The target was a DUF7716 domain-containing protein from Paenibacillus: MDKLLKFEEVLLYSNKFSWADSLFLPVSKDWSISSYCAVLNMDDLEDDEELPQFALENNLIYALNMSDVQDMVKNAKEQRPELSVFELFDAFLYYYQNDAFMLFE

The starting binder was a 118-residue nanobody: EVQLQASGGGLVQPGGSLRLSCAASGITISDARMSWYRQAPGKQREVVATILTDGDTMYQDSVEGRFTISRDMAKNTVYLQMNSLKPEDTAVYFCNAENLLRRGEYYWGQGTQVTVSS

Structure prediction before any mutation:
Amino acid sequence: MDKLLKFEEVLLYSNKFSWADSLFLPVSKDWSISSYCAVLNMDDLEDDEELPQFALENNLIYALNMSDVQDMVKNAKEQRPELSVFELFDAFLYYYQNDAFMLFE
Amino acid sequence: EVQLQASGGGLVQPGGSLRLSCAASGITISDARMSWYRQAPGKQREVVATILTDGDTMYQDSVEGRFTISRDMAKNTVYLQMNSLKPEDTAVYFCNAENLLRRGEYYWGQGTQVTVSS
């Protein structure tokens, strides 16, 4: 069932979501841990759809595949088992911007 | 100084119950995201249950329906009620607090061992 989530929920509970789904974040790109977001399946789009209808209705854009989010979170936890959600968010932004894992100190 | 004291672990048979407590000092739990994490030997620490400042709760799929996170504001304490315990729940359980209003304010308690074995 499609629903809005707080981004911190996705970062903290990334393995709860299907690796085959995609993360959608606000079009404004002023993202934070409190941003409303969605995890949606893109496999069922109609031929004339670029985004899931739920994303359009909620002003969300595609950010990353959940497999990439899960890999990023796994990598960050391997470096630091006691990461804060703000540090996870920093690692997410780095990955989104650079297509590479952030290195912690 | 912030301190989180986790307690209530122990040895229990499969199907049994335990209640973990996390008593906080130096931080008001209503101002923080409070979570329970667990770590089995050789595995990464994983989040199990979370209660947000507004009282909303989140659970890992493997524990949803069996575990309940709650808090007592008067005692500044967070609880994890664990029912229908399974051997795969065996881990050290940690209490975590993060102040979502101020970056860099996050804290971990010492772990409490939970062992589910016949």
């Amino acid at each position: 069932m499609d629903k809005l989530l707080k981004f911190e929920e996705v970062l903290l509970y990334s393995n709860k979501f299907s690796w085959a789904d995609s993360l959608f974040l606000p079009v404004s790109k002023d993202w934070s841990i409190s941003s409303y977001c969605a995890v949606l399946n893109m496999d069922d789009l109609e031929d004339d759809e670029e985004l899931p209808q739920f994303a359009l209705e909620n002003n969300l854009i595609y950010a990353l595949n959940m497999s990439d989010v899960q890999d990023m979170v796994k990598n960050a936890k391997e470096q630091r088992p006691e990461l804060s959600v703000f540090e996870l968010f920093d690692a997410f932004l780095y990955y989104y911007q650079n297509d590479a894992f952030m290195l912690f100190e | 100084e912030v301190q989180l004291q986790a307690s209530g672990g122990g040895l229990v048979q499969p199907g049994g119950s335990l209640r973990l407590s996390c008593a906080a000092s130096g931080i008001t739990i209503s101002d923080a995201r409070m979570s329970w994490y667990r770590q089995a030997p050789g595995k990464q620490r994983e989040v199990v249950a979370t209660i947000l400042t507004d009282g909303d709760t989140m659970y890992q799929d493997s524990v949803e329906g069996r575990f309940t996170i709650s808090r007592d504001m008067a005692k500044n304490t967070v609880y994890l009620q664990m029912n229908s315990l399974k051997p795969e729940d065996t881990a050290v359980y940690f209490c975590n607090a993060e102040n979502l209003l101020r970056r860099g304010e996050y804290y971990w308690g010492q772990g409490t061992q939970v062992t589910v074995s016949s």

Numbering runs sequentially along each chain, not by an antibody scheme. The structures and changes in binding reported here were predicted, not measured.

The site had two main patches. Around target Leu12, Tyr13 and Lys16, a helical surface met the binder's CDR2, nearby framework residues and Arg33 of CDR1. Target Glu82 to Asp90, a loop running into a helix, met CDR3 and the binder's framework residues Arg45 and Trp108.

The first design was E98D/Y106H, in CDR3. Binder Glu98 had rested against target Ser84, Val85 and Phe86, hydrogen-bonding to the Val85 backbone, while binder Tyr106 lay on Ser84. Against the starting parent, predicted binding was far weaker. No reliable pose emerged. The shorter aspartate may have fallen short of the backbone, but neither swap was tested alone.

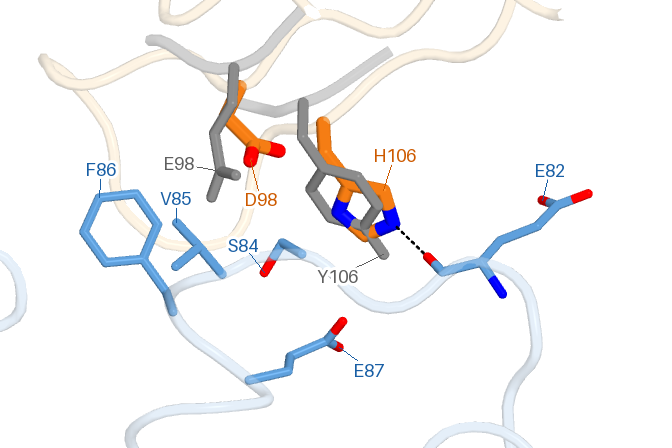
E98D/Y106H is shown near target Glu82, Ser84, Val85 and Phe86, with old side chains gray, new ones orange and target residues blue. Each close-up shows one of several predicted models, with close polar atoms joined by dashes; the description keeps to bonds found in a majority of the models.

R103S replaced a CDR3 arginine that lay against target Phe86 and formed a salt bridge with Asp90. The swap was expected to leave the binder less able to bind. Its placement was uncertain, but serine presumably lacked both the reach and the charge for those contacts.

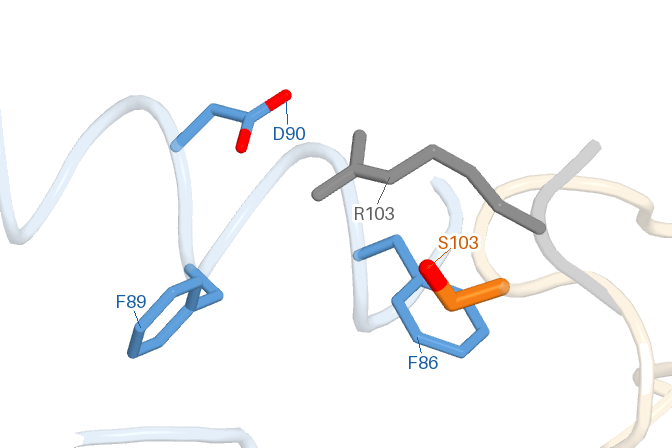
R103S is laid onto the parent's pose beside target Phe86, Phe89 and Asp90.

E105D/Y106N changed two CDR3 neighbors: Glu105, which had no lasting target contact, and Tyr106, which leaned on target Ser84. The result was modelled as a far tighter binder and became the parent. Asn106 kept the Ser84 contact and added a hydrogen bond to the target's Glu82 backbone, while Asp105 remained unengaged. Binder Asp61 and Glu98 lost their packing against target Lys16 and Phe86, respectively. The new hydrogen bond was a plausible source of the gain, though the swaps were never separated.

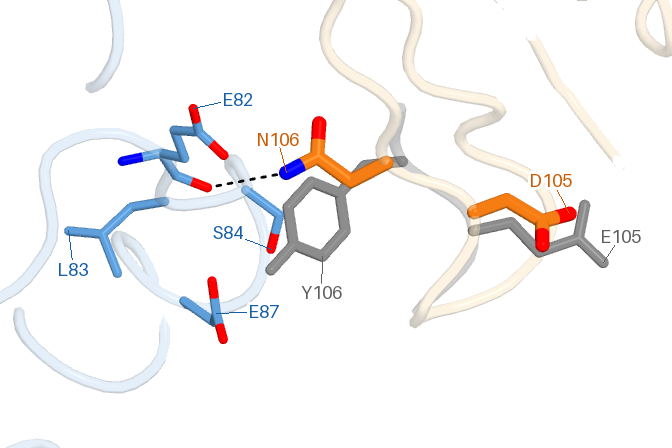
E105D/Y106N is shown with target Glu82, Leu83, Ser84 and Glu87.

L100T altered a CDR3 leucine that touched target Ile33. This design was predicted to engage the target far less strongly than the parent did. It had no dependable pose; a smaller, more polar side chain probably made a poor partner for the target's isoleucine.

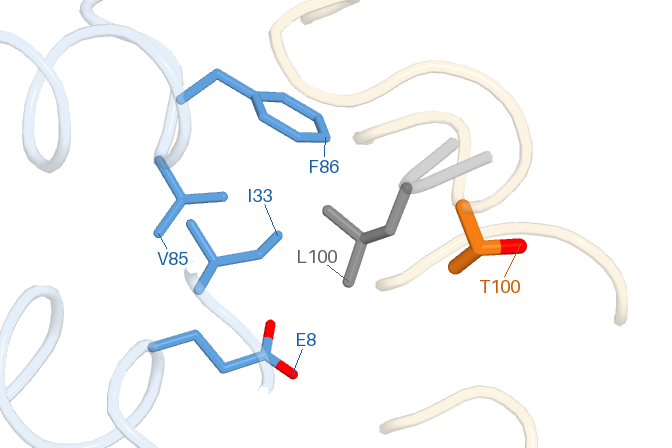
L100T is overlaid on the parent's pose near target Glu8, Ile33, Val85 and Phe86.

L52F changed a CDR2 leucine with no consistent target contact. Compared with the parent, it produced tighter computed binding and was carried forward. Phe52 reached target Glu8 and Glu9, suggesting that the larger ring spanned a gap to the helix.

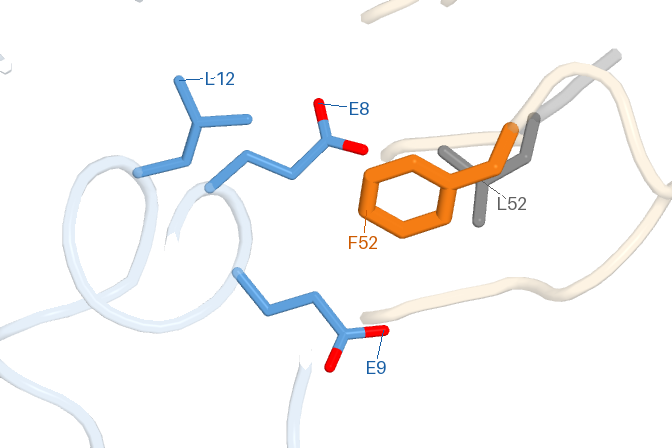
L52F is shown beside target Glu8, Glu9 and Leu12.

R33A trimmed the CDR1 arginine that rested on target Leu12. Predicted binding was stronger than the parent's, and this design took its place. Ala33 made no stable contact, but binder Phe52 shifted from target Glu8 and Glu9 onto Leu12, and binder Leu100 gained target Glu8 and Val85. Removing a bulky, charged residue may have let its hydrophobic neighbors settle onto nonpolar surface.

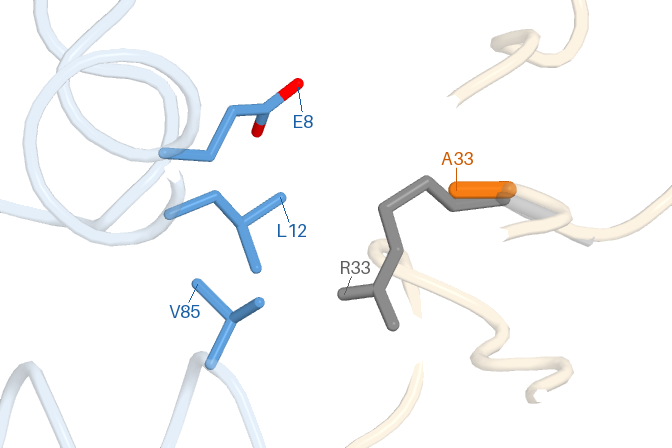
R33A is shown with target Glu8, Leu12 and Val85.

M58W replaced a CDR2 methionine that nestled against target Glu9, Tyr13 and Lys16, its backbone hydrogen-bonded to Tyr13. The variant was expected to be far less able to bind. It could not be placed with confidence, perhaps because tryptophan was too bulky for that space.

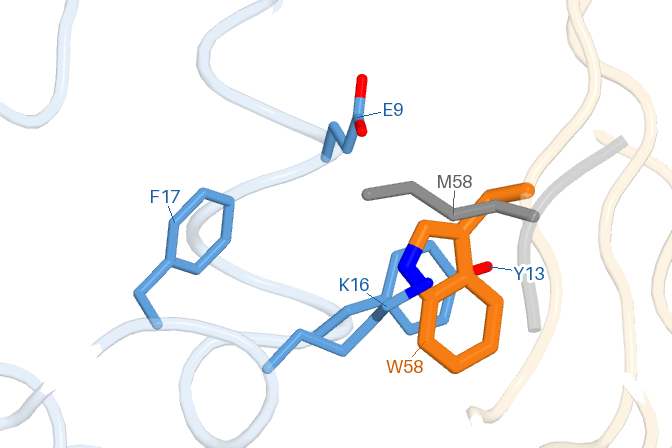
M58W is shown among target Glu9, Tyr13, Lys16 and Phe17.

Next came L101I, at a CDR3 position that only grazed target Phe86. The resulting binder was modelled as about as tight as the parent, and the swap was not kept. Isoleucine made the same glancing contact, so branching seemed to matter little here.

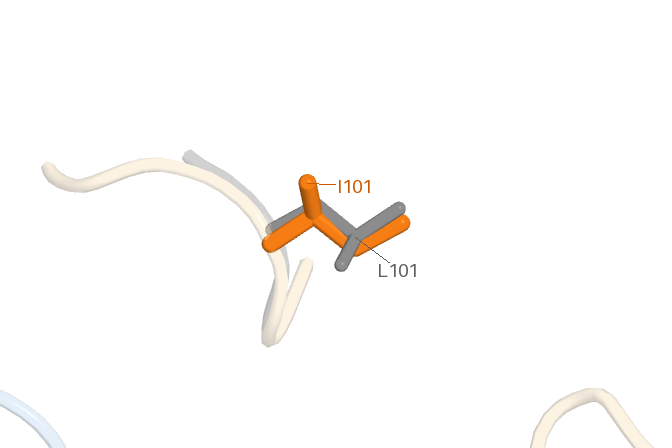
L101I is shown with no target residue near enough to draw.

I29V/L100I changed binder Ile29, which had no regular target contact, and Leu100, which now touched target Glu8, Ile33 and Val85. In the prediction, it engaged the target less strongly than the parent did. Val29 stayed uninvolved, Ile100 lost Val85, and binder Phe52 regained target Glu8 and Glu9. Together with L100T, this suggested that position 100 preferred leucine's shape to a beta-branched one, although I29V could have contributed.

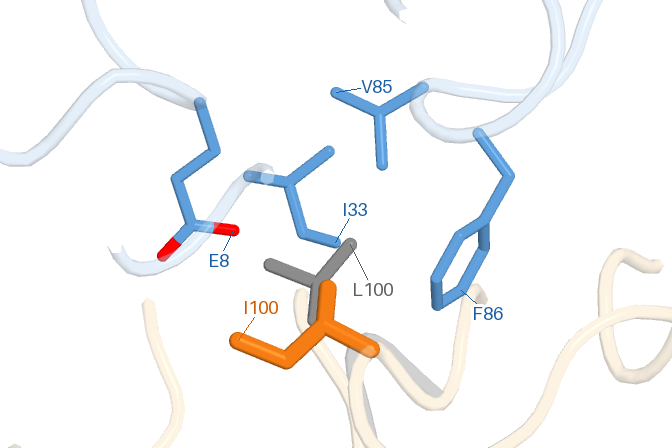
L100I is shown against target Glu8, Ile33, Val85 and Phe86.

M58I returned to the methionine lying against target Glu9, Tyr13 and Lys16. It produced roughly equivalent predicted binding, and the parent stayed. Ile58 preserved those contacts and the backbone hydrogen bond, though binder Phe52 lost target Leu12. An aliphatic residue of similar size apparently sufficed.

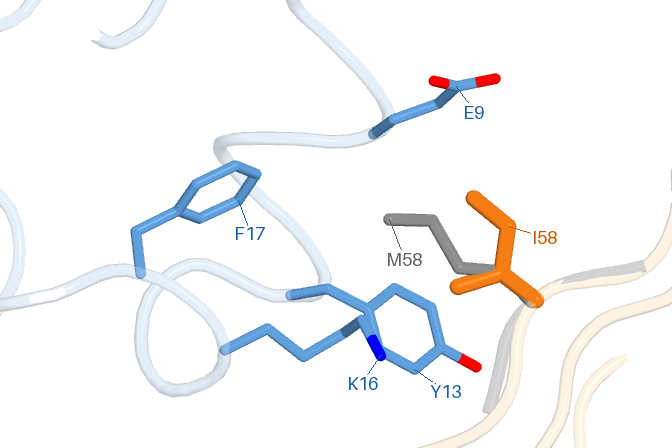
M58I is shown among target Glu9, Tyr13, Lys16 and Phe17.

E98T replaced the CDR3 glutamate that sat on target Ser84 and Val85 and hydrogen-bonded to the Val85 backbone. Against the parent, computed binding was weaker. Thr98 held no persistent contact, binder Phe52 lost target Leu12, and binder Leu100 lost target Glu8 and Val85. Threonine was probably too short to anchor the loop.

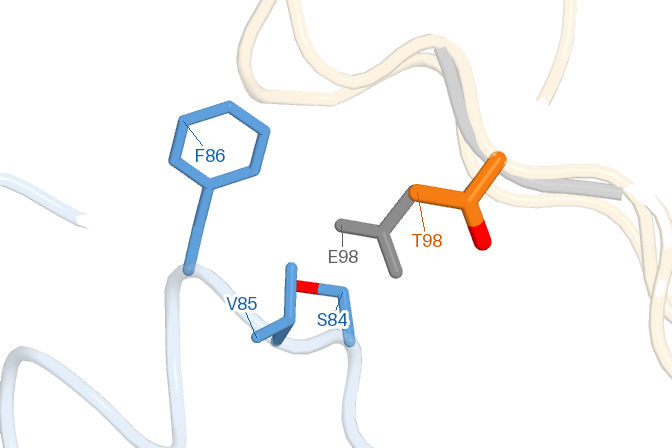
E98T is shown beside target Ser84, Val85 and Phe86.

E98W put tryptophan in place of the same glutamate at target Ser84 and Val85. It was expected to leave the binder far less able to bind. Trp98 touched target Leu12 and Val85 but lacked the backbone hydrogen bond, and binder Leu100 lost Val85. Binder Phe52 gained target Glu8 and Glu9, and binder Asp54 formed a salt bridge with target Lys6. These additions apparently could not replace a well-placed hydrogen-bond acceptor.

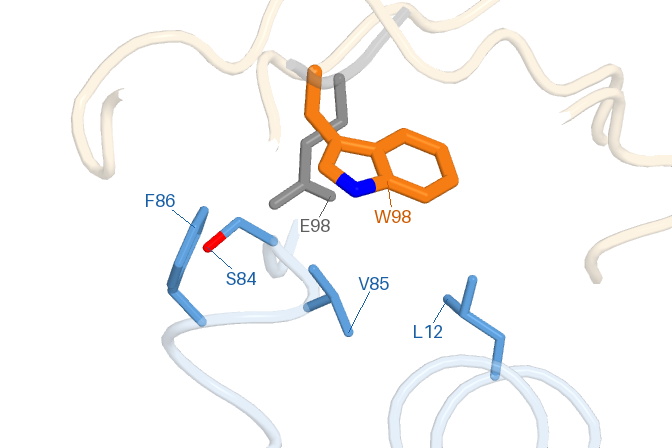
E98W is shown with target Leu12, Ser84, Val85 and Phe86.

Y59F concerned a CDR2 tyrosine whose backbone hydrogen-bonded to target Lys16. The binder was predicted to be about as tight as the parent, which was retained. The bond survived, consistent with its not needing the tyrosine hydroxyl.

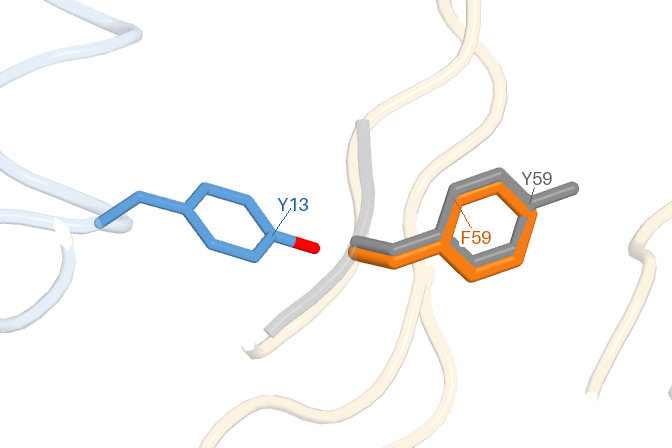
Y59F is shown near target Tyr13.

M58Y/R103N involved both patches: binder Met58 had touched target Glu9, Tyr13 and Lys16, and binder Arg103 had met target Phe86 and Asp90. The design was computed to engage far less strongly than the parent did. No trustworthy pose was found. Either swap could have been responsible, since an aromatic residue at 58 and the loss of Arg103 had each been unfavorable before.

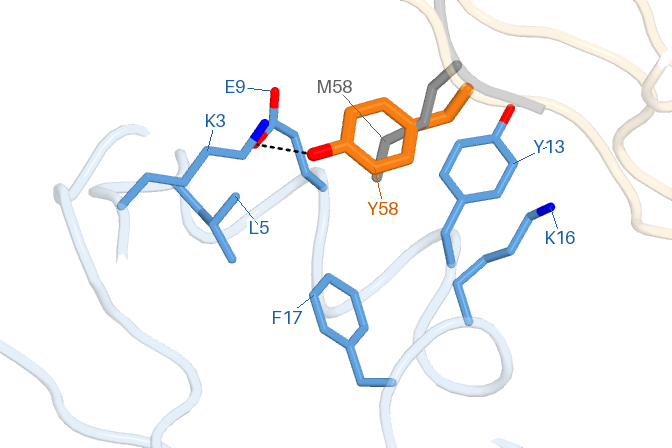
M58Y is shown with target residues including Glu9, Tyr13, Lys16 and Phe17.

L101I/R102L changed adjacent CDR3 residues that merely brushed target Phe86. Compared with the parent, it gave about equivalent predicted binding and was not adopted. Both replacements stayed at the fringe of Phe86, which may explain why even losing a charge mattered little.

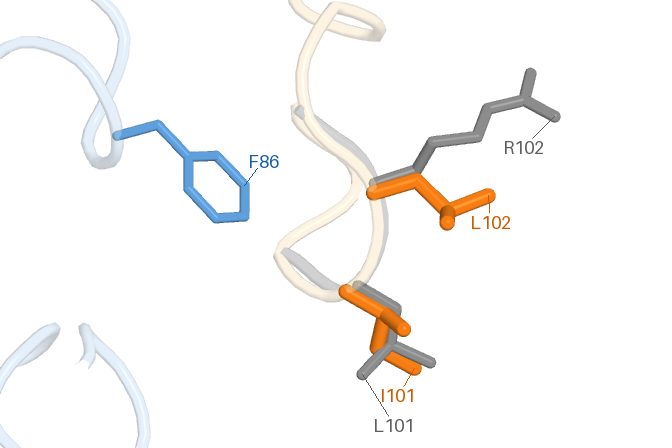
L101I/R102L is shown beside target Phe86.

T50L replaced a CDR2 threonine that lay against target Tyr13 and hydrogen-bonded to it through both backbone and side chain. Modelled binding was far weaker than the parent's. Leu50 kept the packing and backbone bond but lost the side-chain bond. Packing also disappeared between binder Gln44 and target Lys77, and between binder Phe52 and target Leu12. The missing hydroxyl was a likely cause, perhaps compounded by leucine's bulk.

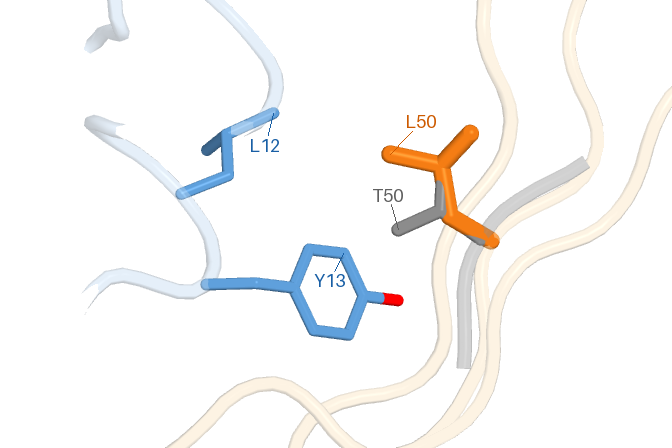
T50L is shown against target Leu12 and Tyr13.

Y59K placed a positive charge at the CDR2 position whose backbone bonded to target Lys16. It was expected to leave the binder about as able to bind, and the parent was unchanged. The backbone bond persisted, while the salt bridge from binder Glu64 to Lys16 disappeared, suggesting that this bridge was dispensable here.

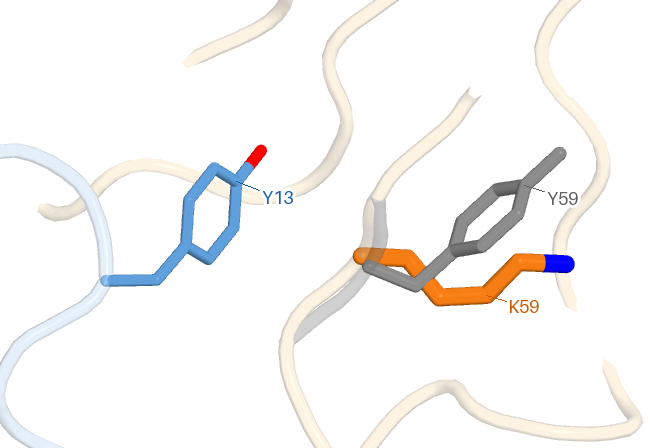
Y59K is shown near target Tyr13.

The best design overall carried R33A/L52F/E105D/Y106N and was predicted, with a confidently modelled interface, to bind far more strongly than the start: EVQLQASGGGLVQPGGSLRLSCAASGITISDAAMSWYRQAPGKQREVVATIFTDGDTMYQDSVEGRFTISRDMAKNTVYLQMNSLKPEDTAVYFCNAENLLRRGDNYWGQGTQVTVSS

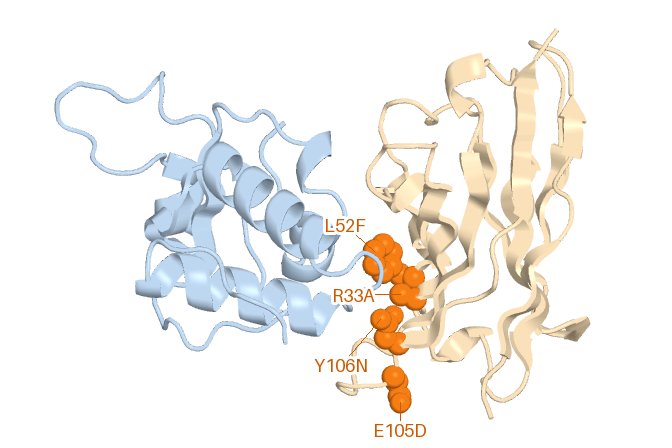
The final complex is shown with the target pale blue, the binder pale orange and the R33A/L52F/E105D/Y106N side chains as orange spheres.

At the target's Leu12, Tyr13 and Lys16 patch, the predictions favored a binder with threonine's small hydroxyl-bearing side chain at 50, methionine or isoleucine at 58, and phenylalanine at 52 accompanied by a small residue at 33. Along target Glu82 to Asp90, they favored binder Glu98 and Asn106 (introduced with Asp105) hydrogen-bonding to the target backbone, Leu100 spanning target Ile33 and Val85, and Arg103 pairing with target Asp90. The binder's framework added salt bridges, from Arg45 to target Glu82 and from Asp61 to target Lys16, though neither position was varied. Binder positions 59, 101 and 102 tolerated the swaps tried without benefiting. The predictions argued against large aromatics at 58, threonine or tryptophan at 98, beta-branched residues at 100, and giving up the hydroxyl at 50 or the arginine at 103.